Designing a minibinder against a DUF721 domain protein

The target, a DUF721 domain-containing protein from the Patescibacteria group: MEELKTYLARYKNLKAPHASTIKLLIQTVNDECGITLIEKNVSIRQGGVVLSCHPTVRSELLQNSTHIISLLHKKYNVRISFIR

The starting design, a 93-residue helical minibinder: SVARRLRRVVDRFRRLFRELRRRSAAYREREYRRLRRDLRRLARRNRHAADLLEAFEARRGLFALRRPRASPFRTLYRYMRTVLAAIEREERS

The site on the target includes a helix running through Asn30 to Cys33, the loop from Gly34 to Leu37, and nearby Asn41. Beside these lie Cys53 and His54, which lead into a helix carrying Thr56, Val57, Glu60, Gln63, Asn64 and His67. All structures and outcomes here come from computational prediction, and none has been checked by experiment.

Each mutant is compared with the baseline, meaning the best design so far, and every substitution is in the binder. The first baseline is the starting design, which the calculation cannot place on the target with confidence.

1. G61N, in the binder's third helix, scores level with the baseline. Asparagine adds a polar side chain where there was none, but neither version has a reliable placement, so there are no contacts to compare. The starting design stays.

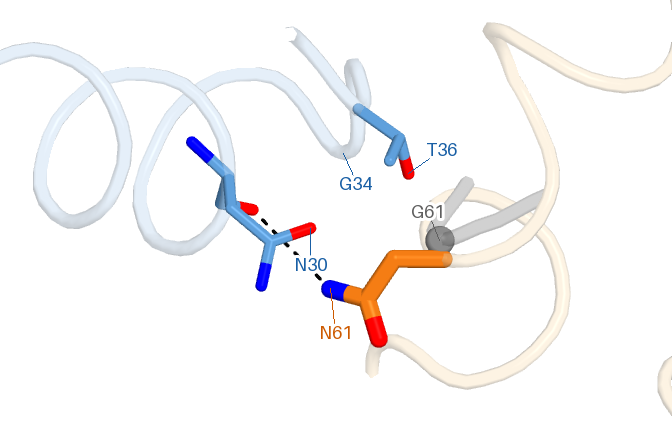
G61N beside target Asn30, Gly34 and Thr36, with the old residue gray, the new one orange and target residues blue, as in all the close-ups. In every panel, a dashed line is a polar contact in that particular model; the text follows the consensus of the predictions, so the two can differ.

2. L65V, in the loop after that helix, scores below the baseline and is dropped. Valine is shorter and branches closer to the backbone, but with both complexes uncertain, no contact accounts for the loss.

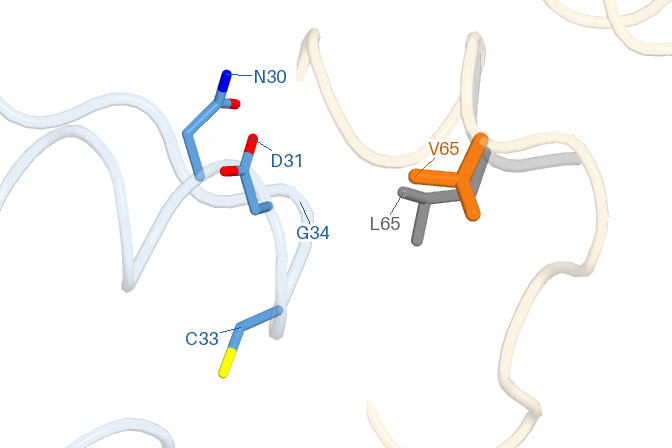
L65V with target Asn30, Asp31, Cys33 and Gly34.

3. E57D leaves predicted affinity about where it was. This third-helix side chain keeps its negative charge and loses a methylene group. The binder still has no settled position, and Glu57 is retained.

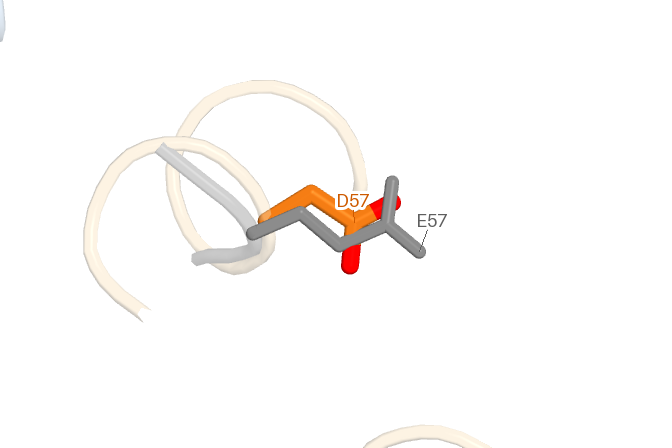
E57D, with no target residue near enough to show.

4. R60P is disfavored by the calculation. Neither version docks convincingly, but proline lacks a backbone NH and may disturb the third helix. Arg60 stays.

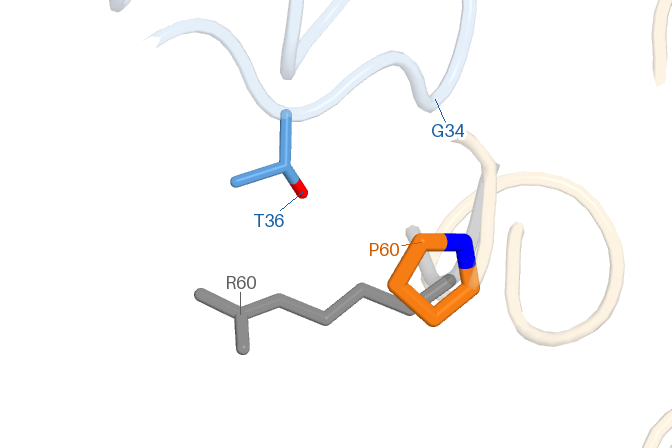
R60P with target Gly34 and Thr36.

5. With E54G, predicted affinity falls. There are again no trustworthy contacts. Glycine's flexibility could loosen the third helix, and the substitution is discarded.

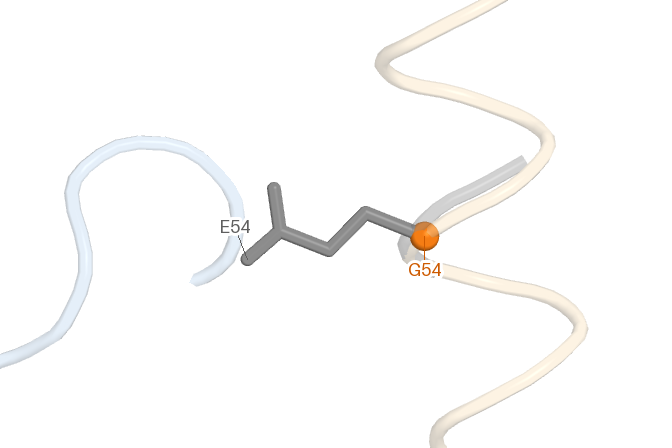
E54G, with the old binder overlaid on the new pose and no target residue in range.

6. Y79M, in the fourth helix, scores below the baseline. A flexible thioether replaces an aromatic ring and its hydroxyl, though the uncertain docking leaves the cause open. Tyr79 is kept.

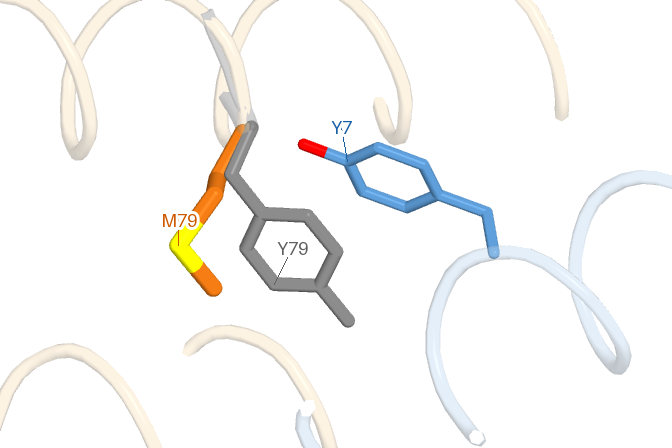
Y79M near target Tyr7, with the old binder overlaid on the new pose.

7. R59L is favored by the calculation and becomes the baseline. The binder now takes up a defined position, with Leu59 of the third helix grazing target Gly34, Ile35 and Val57. That patch is nonpolar, so it probably accepts leucine more readily than a charged arginine, which is costly to remove from water.

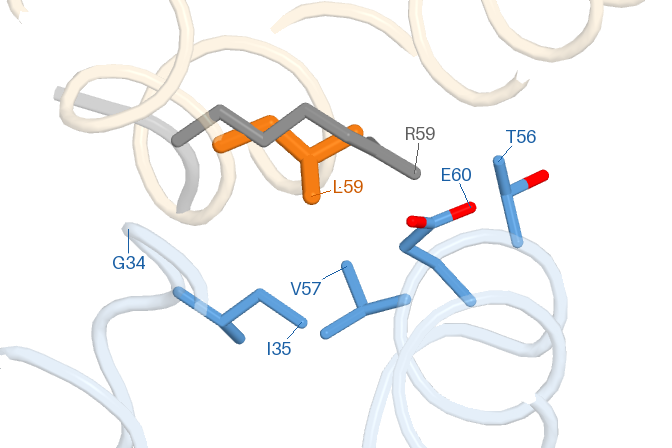
R59L with target Gly34, Ile35, Thr56, Val57 and Glu60.

8. E54N scores below the new baseline and is not kept. Binder Glu54 rests against target His54, whereas with asparagine the whole placement becomes uncertain. The shorter side chain may support that contact less well, and asparagine, like the glycine tried earlier, is a poorer helix former than glutamate.

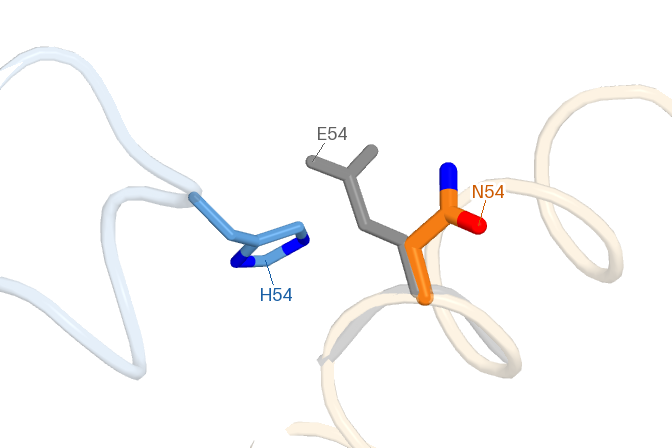
E54N with target His54.

9. G61N, now on the Leu59 background, makes predicted affinity fall sharply. Binder Gly61 forms a backbone-to-backbone hydrogen bond with target Gly34, and the mutant no longer docks reliably. So close an approach probably leaves little room for a side chain. The same substitution was neutral in mutant 1, presumably because there was no settled interface to spoil. Gly61 stays.

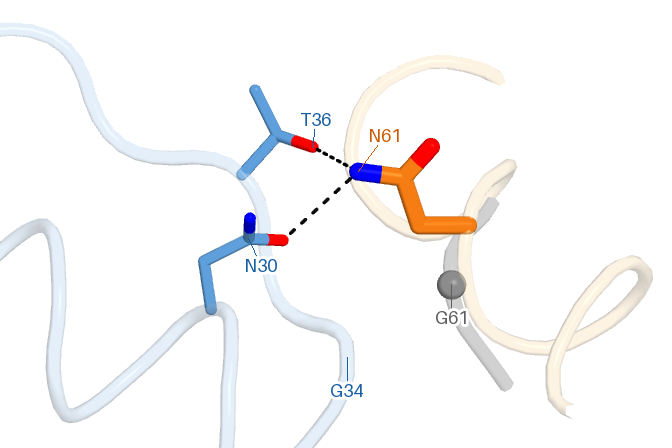
G61N with target Asn30, Gly34 and Thr36.

10. R60P, on this same background, is disfavored by the calculation. Binder Arg60 only brushes target Gly34 and Thr36, yet proline leaves the complex without a dependable arrangement. Backbone distortion next to Gly61 seems likelier than the loss of such light contact, and would fit the earlier proline result. Arg60 is retained.

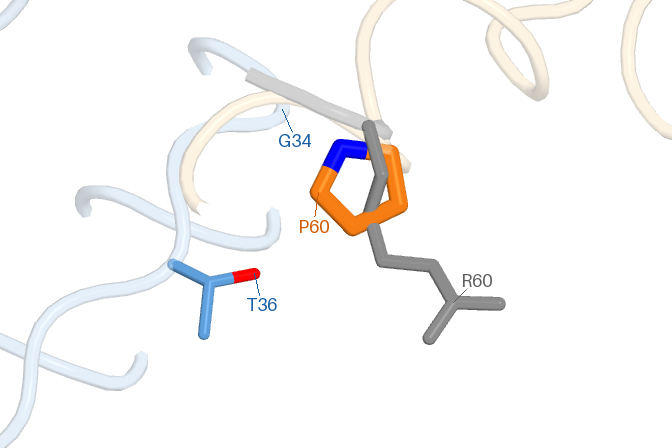
R60P with target Gly34 and Thr36.

11. R30A, in the second helix, scores about even with the baseline. Neither arginine nor alanine makes lasting contact with the target. Elsewhere, a salt bridge between binder Arg69 and target Glu60 disappears at no evident cost. The baseline is unchanged.

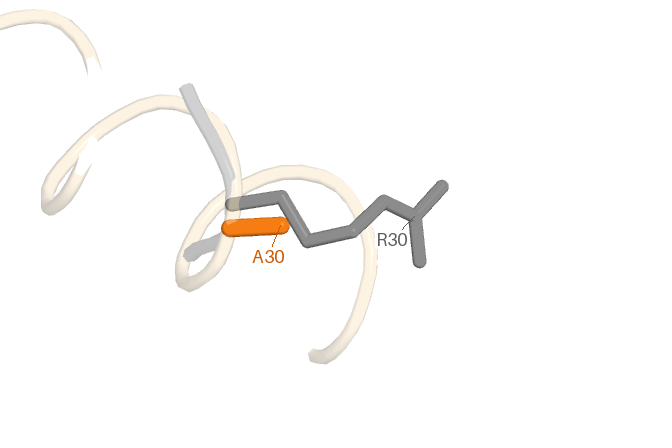
R30A, with no target residue close enough to draw.

12. With A58Q, in the third helix, predicted affinity holds steady. Ala58 already packs against target Val57 and shares a backbone hydrogen bond with Thr36. Glutamine keeps both and adds hydrogen bonds to the Thr36 backbone and to Asn41. These may only repay the cost of stripping water from the amide, and the substitution is not adopted.

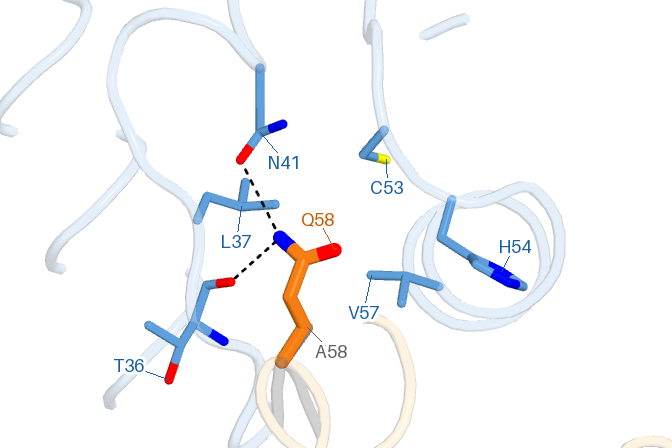
A58Q with target Thr36, Leu37, Asn41, Cys53, His54 and Val57.

13. A58M scores far above the baseline and replaces it. Methionine has the same partners as alanine, the backbone of target Thr36 and the side chain of Val57, so the contacts alone do not explain the jump. A long nonpolar side chain plausibly fills the space beside Val57 better. Glutamine has similar reach but brought no gain, suggesting that hydrophobic character matters as well as length.

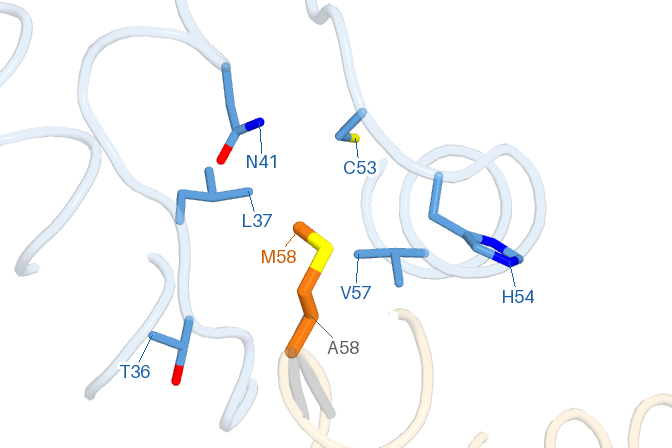
A58M with target Thr36, Leu37, Asn41, Cys53, His54 and Val57.

14. L62K, at the end of the third helix, is strongly disfavored by the calculation. Lysine keeps leucine's backbone hydrogen bond to target Gly34, hydrogen-bonds to the Cys33 backbone, lies against Cys33 and Glu60, and forms a salt bridge with Glu60. Meanwhile, binder Leu59 loses its packing against target Ile35. The likely reading is that accommodating the charge disturbs a more valuable nonpolar contact. Leu62 stays.

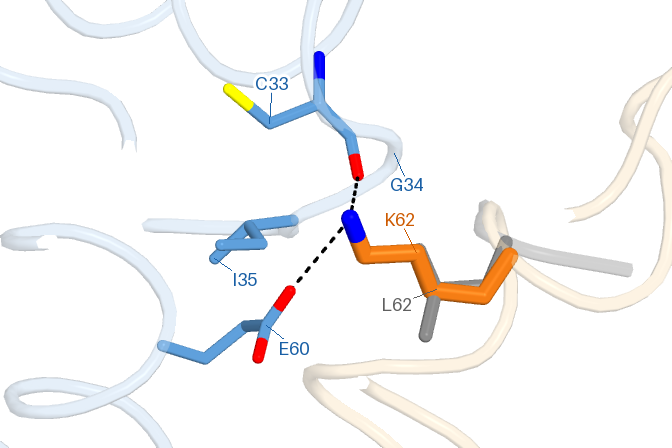
L62K with target Cys33, Gly34, Ile35 and Glu60.

15. Y79H lowers predicted affinity and is set aside. Tyr79 packs against target His54 and Thr56 and hydrogen-bonds to His54. Histidine preserves the packing but loses that bond, probably because it lacks the reach of tyrosine's hydroxyl. A new hydrogen bond from binder Ser71 to target Gln63 does not make up the difference.

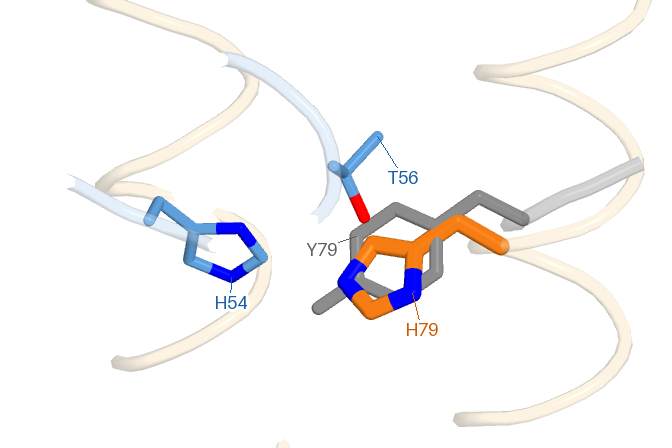
Y79H with target His54 and Thr56.

16. L65R scores much the same as the baseline. Leu65 skims target Asp31, Cys33 and Gly34, while arginine hydrogen-bonds to the Asp31 backbone. Binder Leu62, however, loses its backbone bond to Gly34, so gain and loss may cancel. Leu65 is kept.

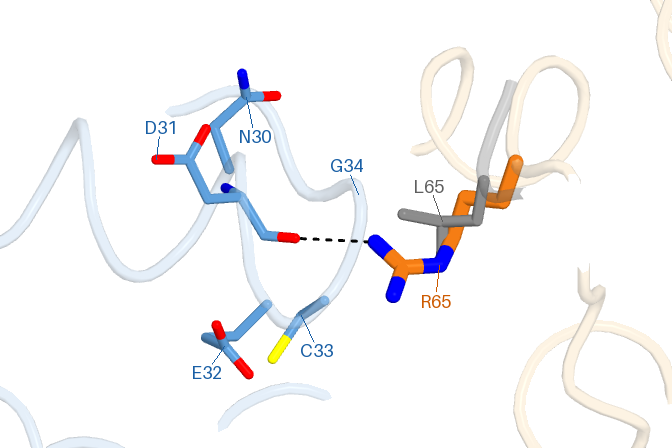
L65R with target Asn30, Asp31, Glu32, Cys33 and Gly34.

17. With L59F, predicted affinity rises, and the substitution is kept. Leu59 by now packs against target Ile35 and Val57, and phenylalanine holds both while extending to Glu60. In the fourth helix, binder Ser71 gains a hydrogen bond to Glu60 and Thr75 settles against it. The larger ring seems to cover the nonpolar patch more fully and may help seat that helix.

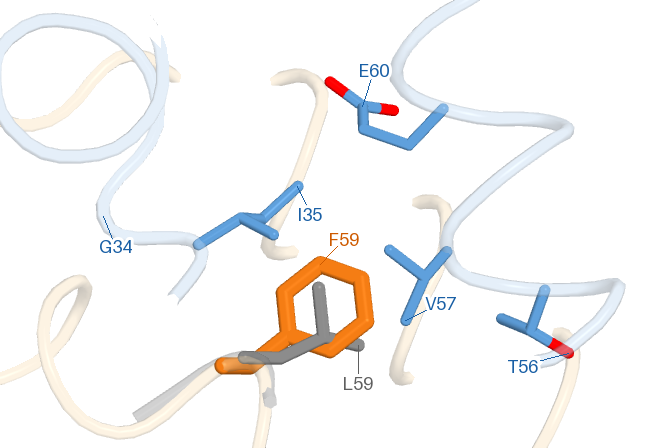
L59F with target Gly34, Ile35, Thr56, Val57 and Glu60.

Mutant 17 is the best design overall. It differs from the start only by A58M and R59F, the latter reached by way of leucine. It scores far above the starting design, and its interface is predicted with confidence.

Its sequence: SVARRLRRVVDRFRRLFRELRRRSAAYREREYRRLRRDLRRLARRNRHAADLLEAFEMFRGLFALRRPRASPFRTLYRYMRTVLAAIEREERS

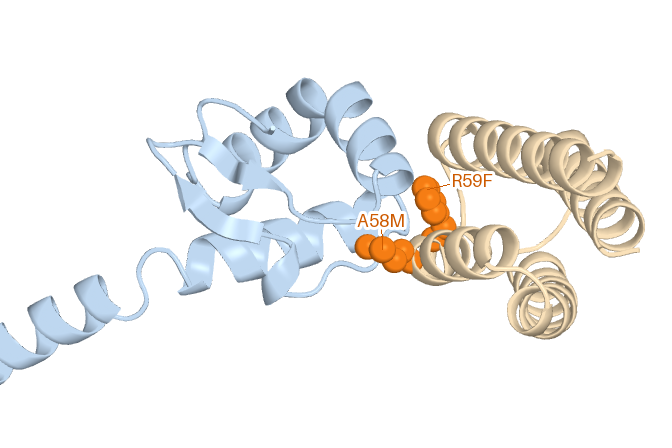
The final complex, with the target pale blue, the binder pale orange and the side chains that differ from the start as orange spheres.

For this target, the predictions favor a hydrophobic center on the binder's third helix. Position 58 does best with a long nonpolar side chain, methionine, against target Val57. Position 59 prefers phenylalanine to leucine, and leucine to arginine, over target Ile35, Val57 and Glu60. Around them, the binder backbone hydrogen-bonds to the target loop, from Met58 to Thr36 and from Gly61 and Leu62 to Gly34. Glycine at 61 and leucine at 62 are strongly favored over the alternatives tried.

On one flank, binder Asp51, Glu54, Ala55 and Tyr79 surround target His54, with glutamate preferred at 54 and tyrosine's ring and hydroxyl at 79. On the other, binder Ser71, Pro72 and Thr75 meet target Glu60, and Arg69 hydrogen-bonds to Asn64, though these positions were never varied.

The calculations argue against proline at 60, asparagine at 61, charge at 59 or 62, and glycine or asparagine at 54. Added hydrogen bonds or salt bridges at 58, 62 and 65 bring no predicted benefit. The modelled gains come from nonpolar side chains at 58 and 59, with the close backbone contact to the target loop left intact.